# Swapping residues in a minibinder against a PadR protein

The target is transcription regulator PadR N-terminal domain-containing protein.

Target sequence: MQSNSADGNLLRGTLDFLLLASLEHGPLYGLRIIQDVQQRTGGHFNFKEGTLYPALHRLEKRALLRAETRPSDTGGPPRKYYHLTPTGLSELTRQREEQRAHARALRPYLEFS

Starting binder: DYEFDDEEFSEVMYRFAKEMKRRAEGASPEEEESIELTSEEIHEVMHYPWLEFEEYLDRVRRERQ

A model of the two together, with the target as the first chain:
């Protein structure tokens, strides 16, 4: 059981944000997205395939991502790379500000005096 | 018309990956329940034959209407 699935709507918002943010600097295929999130969050998030791919599908259907099959850099089989679209970048910006606003709202309860 | 929620999509994804592995190994449909998947195998399925996966999704969607 995934230990960080306490509220499906809250966790979906965080998942969507992390996926969009992972693609901000260039396209990645699914395994690389998981690796980027795991590395950049210090292992706090380690999404499984059953969490990753449904979310990528939803974001693609919303036209926030698009997919492209590209040759592998290592000479292996072609891979489906996900690209952030211009609409996806706008949504990432909105979600990032939402995360910042949420953090600001919680700050008084996280400060010790 | 029929929209998969995340859990339904995941279920269909795992079944598709098992089906692809079953066919590659030459196993009968009755043996599909015993097919085990590694994380790498699921990623490989999802990385490459997306057109076949989209067709599979459409078939399942029609069956669940």
């Amino acid at each position: 059981m995934q230990s960080n699935s306490a509220d499906g709507n809250l966790l979906r918002g965080t998942l969507d944000f992390l996926l969009l943010a992972s693609l901000e600097h260039g396209p990645l295929y699914g395994l690389r997205i998981i690796q980027d999130v795991q590395q950049r969050t210090g292992g706090h998030f380690n999404f499984k395939e059953g969490t990753l791919y449904p979310a990528l599908h939803r974001l693609e259907k919303r036209a926030l991502l698009r997919a492209e099959t590209r040759p592998s850099d290592t000479g292996g089989p072609p891979r489906k790379y996900y690209h952030l679209t211009p609409t996806g970048l706008s949504e990432l910006t909105r979600q990032r500000e939402e995360q910042r606003a949420h953090a600001r709202a919680l700050r008084p309860y996280l400060e010790f005096s | 018309d029929y929209e998969f929620d995340d859990e339904e999509f995941s279920e269909v994804m795992y079944r598709f990956a098992k089906e692809m592995k079953r066919r590659a190994e030459g196993a009968s449909p009755e043996e599909e329940e015993s097919i085990e998947l590694t994380s790498e195998e699921i990623h490989e399925v999802m990385h490459y034959p997306w057109l076949e996966f989209e067709e599979y999704l459409d078939r399942v969607r029609r069956e669940r209407q």

All structures and binding outcomes here are computed, not measured.

## Candidate 1: D6→W, F9→L, S39→H, E44→N

Binder D6 and E44 form salt bridges with target R58 and R79, respectively. F9 rests against target Y53, P54 and H57, and S39 hydrogen-bonds to target E49.

With these swaps, the target is predicted to find the binder a far looser partner. No reliable binding arrangement emerges. Lost charge pairing may contribute, and the starting design remains the incumbent, our best so far.

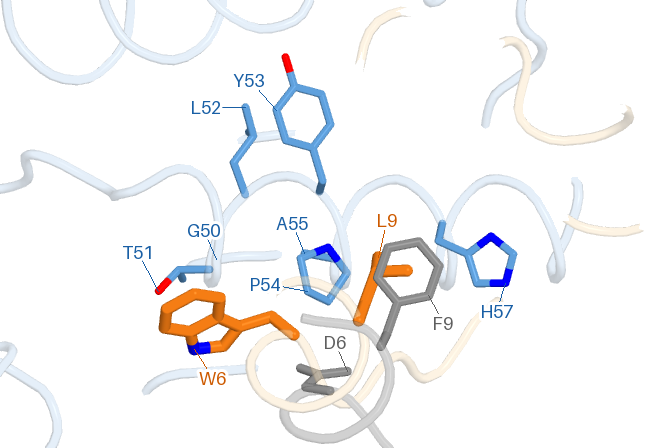
D6→W and F9→L overlaid on the incumbent's pose near target Y53, P54 and H57, with old side chains gray, new ones orange and target residues blue. In every panel, a dashed line is a polar contact in that particular model; the text goes by what most predictions agree on, which may be fewer bonds.

## Candidate 2: H43→K, H47→D, E54→S

Binder H43 hydrogen-bonds to target E49 and Y53, and H47 to target Y53, R79 and the K80 backbone. E54 grazes target H57.

The change greatly hurts predicted binding. The binder's placement is uncertain, perhaps because a flexible lysine cannot reproduce the geometry of the H43 ring.

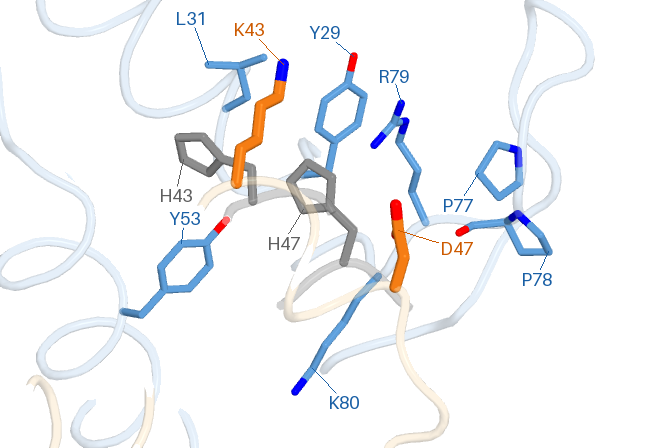
H47→D and H43→K overlaid on the incumbent's pose, with target Y29, L31 and Y53.

## Candidate 3: S28→P, H47→N

Binder S28 lies in a loop without lasting target contact, while H47, in helix 3, leans on target Y29 and R79.

The variant is predicted to bind much worse, and no convincing complex forms. Asparagine may miss the ring's packing, or proline may distort the loop.

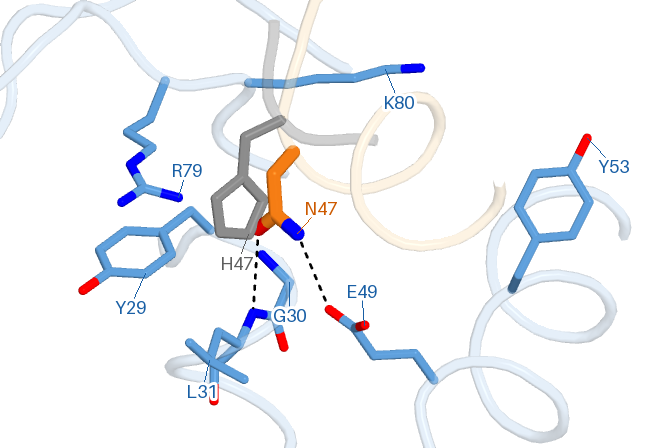
H47→N beside target Y29, Y53 and R79.

## Candidate 4: M13→W, I42→H, W50→Q

Binder M13 and I42 both touch target E49, with M13 also reaching target Y53. W50 lies against target K80.

In summary, these swaps are a large predicted setback. The new contacts cannot be assigned, but a bulky tryptophan at position 13 could crowd the interface.

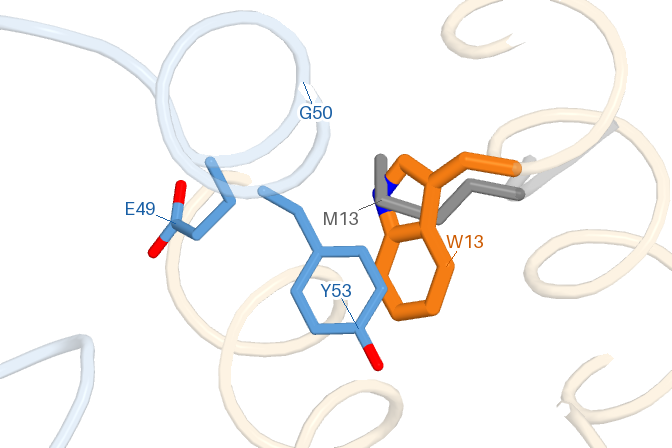
M13→W beside target E49, G50 and Y53.

## Candidate 5: S10→Q, Y14→N, Y48→M, W50→Q

Binder S10 and Y14 cover target G50, and Y14 hydrogen-bonds to its backbone. Y48 meets target P78, and W50 target K80.

Building in these swaps is expected to give the target a much looser partner, with no dependable bound position. Glycine allows a close approach, which a longer residue at position 10 might obstruct. Losing the aromatic rings could also matter.

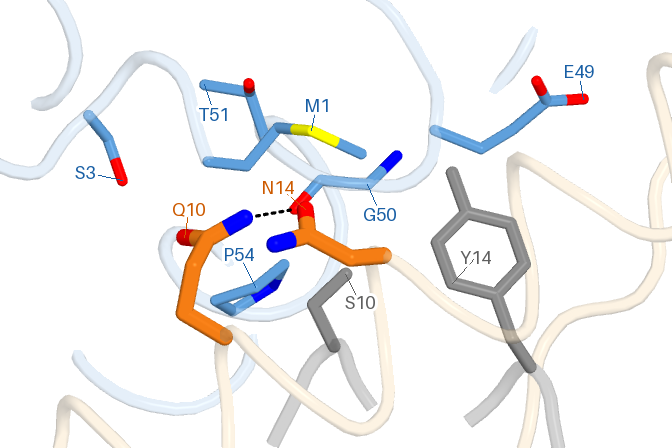
S10→Q and Y14→N near target E49, G50 and P54.

## Candidate 6: E36→K, V45→A, H47→D

Binder E36 and V45 make no persistent target contact, whereas H47 engages target Y29, Y53, R79 and K80.

The change badly hurts modelled binding and leaves the complex unresolved. Losing histidine is one possible cause, but trimming V45 might also weaken the binder's own fold.

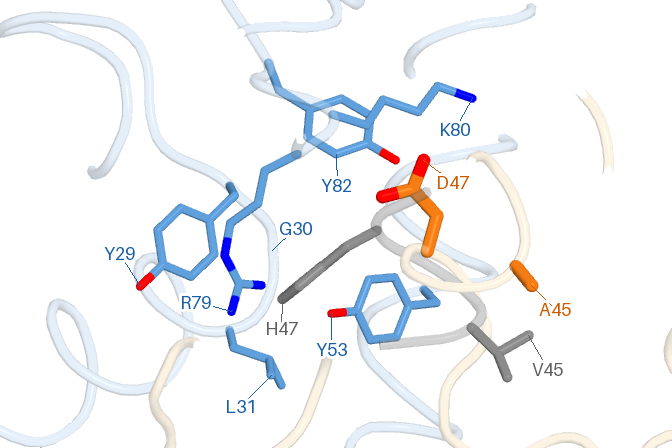
H47→D and V45→A, with target Y29, Y53 and K80.

## Candidate 7: S10→H, H43→M

Binder S10 sits against target G50, and H43 nestles among target L31, E49 and Y53.

This variant binds far worse in the prediction, with no settled placement. Methionine cannot replace histidine's hydrogen bonds, and a ring at position 10 may be too large. Either could explain the loss.

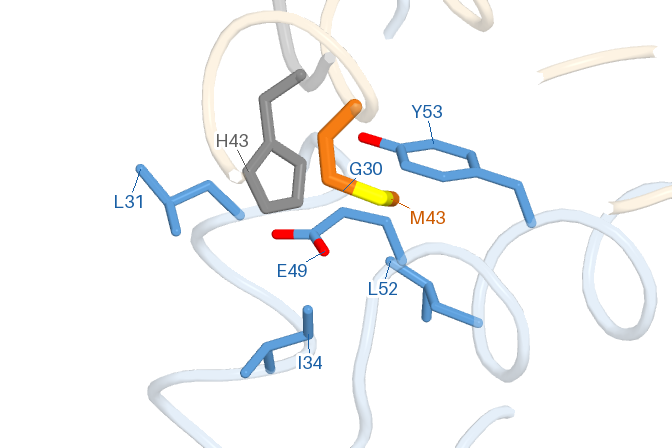
H43→M overlaid on the incumbent's pose, with target L31, E49 and Y53.

## Candidate 8: E3→K, Y14→G, H47→M, E54→K

Binder E3 pairs with target K61, Y14 bonds to the backbone of target G50, H47 bonds to target Y53 and R79, and E54 brushes target H57.

The computed verdict is a major setback, without a trustworthy complex. Lysine at position 3 may repel target K61, while glycine may loosen helix 1.

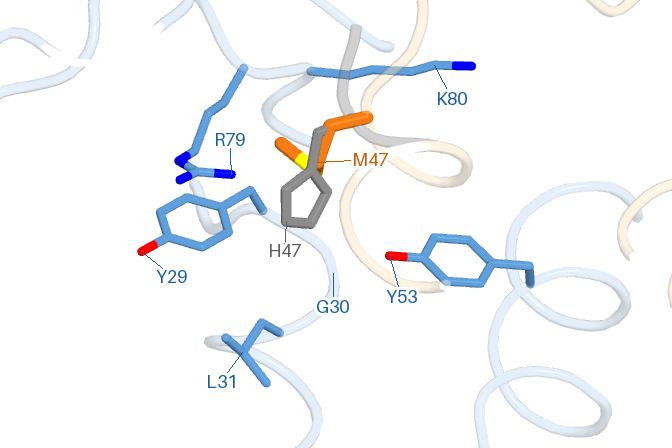
H47→M overlaid on the incumbent's pose, with target Y29, Y53 and R79.

## Candidate 9: F9→Y, H47→D, Y48→G

Binder F9 contacts target Y53, P54 and H57. H47 lies against target Y29 and R79, and the adjacent loop residue Y48 against target P78.

With these swaps, the target is predicted to gain a tighter partner, and this candidate becomes the incumbent.

Y9 keeps the old ring's contacts. D47 gives up target R79 but hydrogen-bonds to the backbone of target G30 and L31, retaining the bonds to Y53 and K80. G48 only skims the target. A carboxylate suits backbone NH groups at the start of a helix, which plausibly explains the gain. Yet H47→D also appears in candidates 2 and 6, so context matters: glycine may help the aspartate settle, or the other swaps there may have masked its benefit.

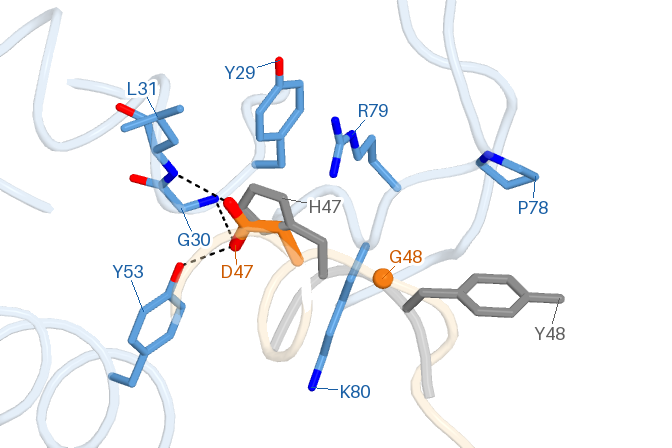
H47→D and Y48→G near target Y29, G30, L31 and P78.

## Candidate 10: S10→A, I42→V

Binder S10, in helix 1, touches target G50, and I42, in helix 3, touches target E49.

The change helps predicted binding, and both swaps join the incumbent. The smaller side chains keep the same partners, while binder W50 gains a hydrogen bond to target T69. Alanine's preference for helices or a closer fit may be responsible, though neither swap is tested alone.

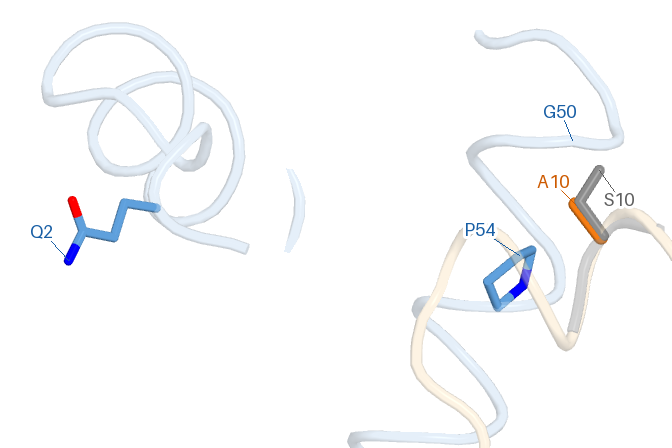
S10→A beside target G50 and P54.

## Candidate 11: D6→R, Y14→F, M46→R, L57→P

Binder D6 pairs with target R58, Y14 bonds to target G50, M46 rests on target Y53, and L57 just reaches target H57.

The variant is expected to bind much worse and finds no clear docking position. Arginine facing target R58 and proline within helix 4 are both plausible causes.

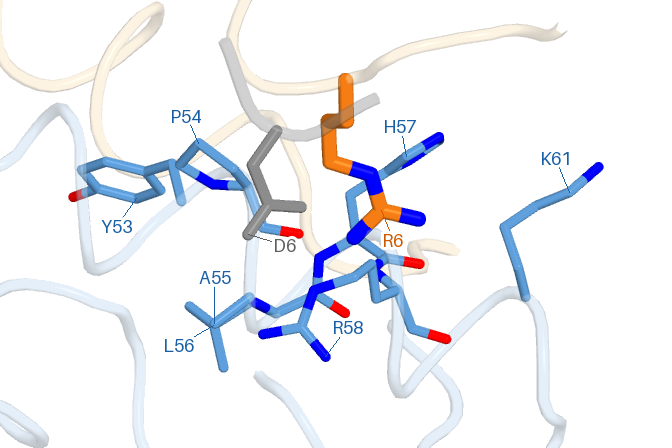
D6→R overlaid on the incumbent's pose, with target P54, R58 and K61.

## Candidate 12: Y9→F, E31→A

Binder Y9 lies across target Y53, P54 and H57. E31, in helix 2, has no regular target partner.

Overall, the pair is a large predicted setback, with no reliable placement. The contacts do not explain this, since phenylalanine served the same patch in the starting design.

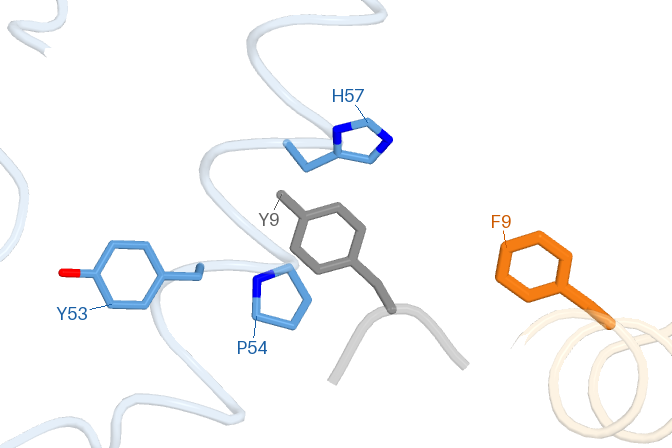
Y9→F overlaid on the incumbent's pose, with target Y53, P54 and H57.

## Candidate 13: Y9→M, A10→E, H43→N, D47→G

Binder Y9 and H43 both contact target Y53, A10 meets target G50, and D47 holds the backbone of target G30 and L31.

These swaps are predicted to make the binder a far looser partner, and its position is undetermined. Glycine removes the carboxylate at 47, and glutamate at 10 may be unwelcome near target E49.

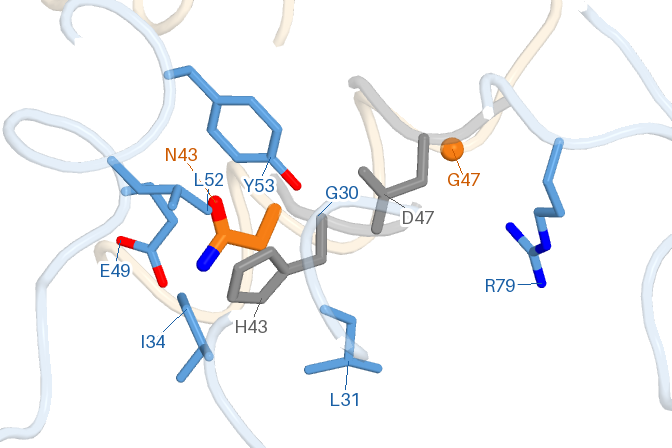
D47→G and H43→N overlaid on the incumbent's pose, with target G30, L31 and Y53.

## Candidate 14: D1→L, Y14→P, M46→V, D47→P

Binder D1 has no stable target contact. Y14 meets target G50, M46 meets target Y53, and D47 bonds to target G30, L31, Y53 and K80.

The change severely hurts computed binding, leaving no credible complex. Proline lacks a backbone NH, so it may disrupt both helices 1 and 3.

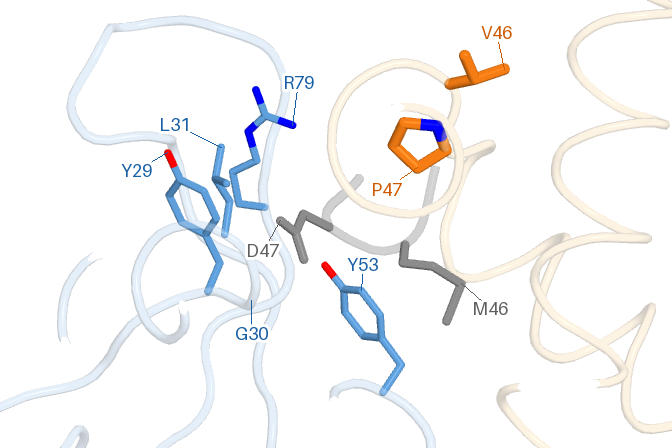
D47→P and M46→V overlaid on the incumbent's pose, with target G30, L31 and Y53.

## Candidate 15: Y9→E, W50→T

Binder Y9 covers target Y53, P54 and H57, while W50 bonds to target T69 and rests on target K80.

The variant is predicted to bind far worse. E9 hydrogen-bonds to target H57 but abandons Y53 and P54, and T50 loses steady contact with the target. Although binder D47 now packs against target Y53, the new contacts apparently cannot make up for the missing aromatic surface.

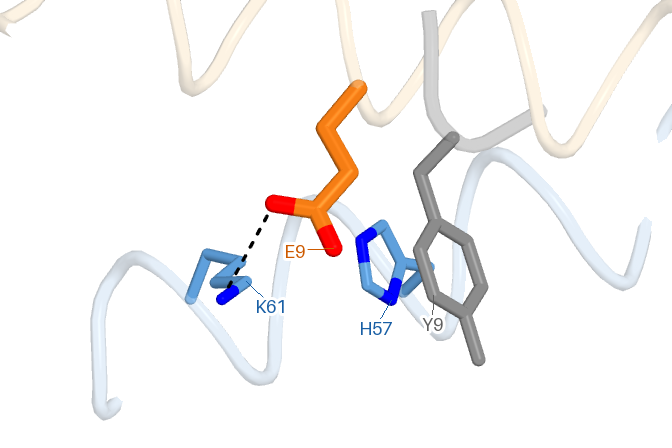
Y9→E near target H57 and K61, with the old binder laid onto the new pose.

## Candidate 16: Y9→F, E25→L, I35→L, W50→P

Binder Y9 contacts target Y53, P54 and H57, and W50 contacts target T69 and K80. Neither E25 nor I35 consistently touches the target.

The predicted result is an improvement, and this candidate becomes the incumbent.

F9 keeps the same partners. P50 loses the bond to target T69 but stays against K80, while binder P49 now meets target T69. Proline often suits the start of a helix and may steady helix 4, and the leucines could act through the fold. No single swap can take the credit. Phenylalanine's acceptance here suggests that candidate 12 suffered from E31→A or from that particular pairing.

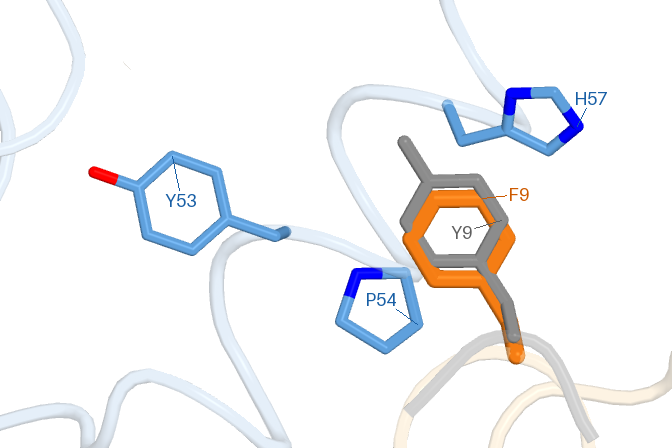
Y9→F beside target Y53, P54 and H57.

## Candidate 17: D6→Q, M13→T, H43→N, P50→L

Binder D6 now forms salt bridges with target R12 and R58. M13 and H43 both contact target E49 and Y53, and P50 touches target K80.

With these swaps, the target is expected to find a much looser partner. Q6 disengages, T13 and L50 make only glancing contact, and N43 keeps target L31 and Y53 but loses E49. Binder F9 also leaves target Y53, and Y14 leaves target G50. Gains elsewhere, including a salt bridge from binder E54 to target K61, suggest a shifted fit that fails to compensate.

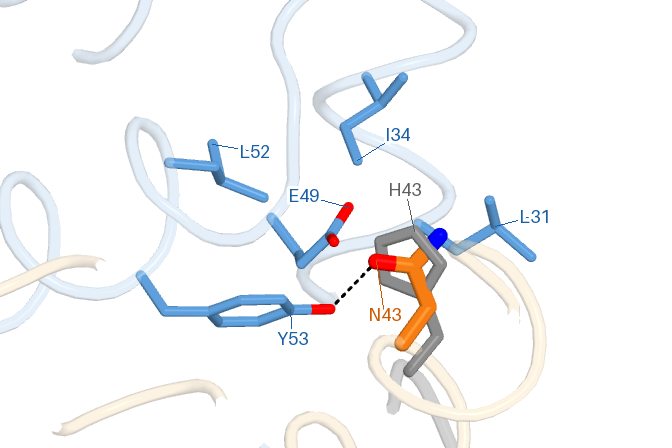
H43→N among target L31, E49 and Y53.

## Candidate 18: S39→H, E44→Y, M46→L

Along binder helix 3, S39 hydrogen-bonds to target E49, E44 pairs with target R79, and M46 leans on target Y53.

The change sharply hurts predicted binding, and no well-defined complex results. Added bulk at 39 or the lost salt bridge may contribute, as in candidate 1.

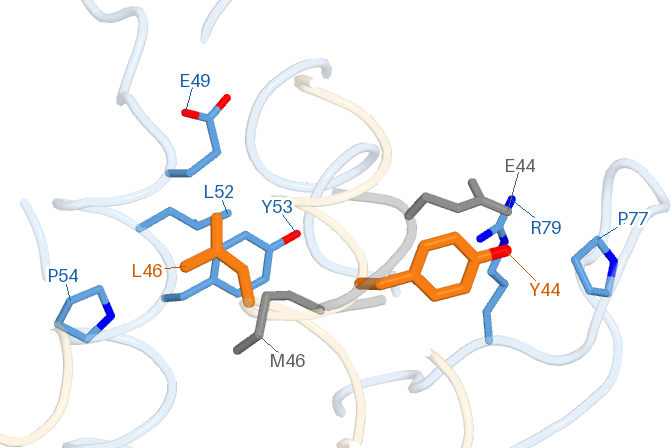
M46→L and E44→Y overlaid on the incumbent's pose, with target Y53 and R79.

## The design carried forward

Candidate 16 is the overall best and is predicted to bind far better than the start. It carries S10→A, E25→L, I35→L, I42→V, H47→D, Y48→G and W50→P, with position 9 back at phenylalanine.

Final sequence: DYEFDDEEFAEVMYRFAKEMKRRALGASPEEEESLELTSEEVHEVMDGPPLEFEEYLDRVRRERQ

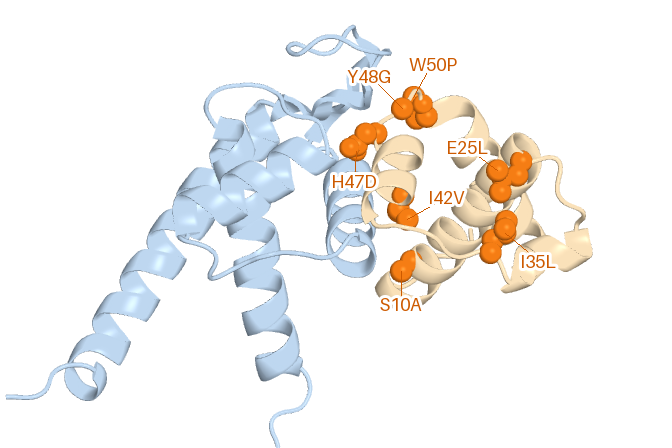
The whole final complex, with the target pale blue, the binder pale orange and side chains that differ from the start as orange spheres.

## What this target wants

Because the swaps come in groups, preferences at single positions are inferences.

On binder helix 1, the predictions favor phenylalanine or tyrosine at 9 against target Y53, P54 and H57. They also favor a small residue at 10 and tyrosine at 14 over target G50, and an acid at 6 for target R12 and R58. Flexible methionines at binder positions 13 and 46 add packing around target Y53.

On helix 3, they favor keeping S39 and H43 for hydrogen bonds to target E49, with H43 also bonding to target Y53. A compact hydrophobic residue suits 42, and an acid at 44 pairs with target R79. Aspartate at 47, accompanied by glycine at 48, reaches the backbone of target G30 and L31. Either tryptophan or proline at 50 can meet target K80.

The predictions disfavor combinations that enlarge binder position 10, replace H43, remove the ring at 9 or the acids at 6 and 44, or put proline at 14, 47 or 57. Residues without target contacts deserve care too, since they may support the fold that presents these side chains.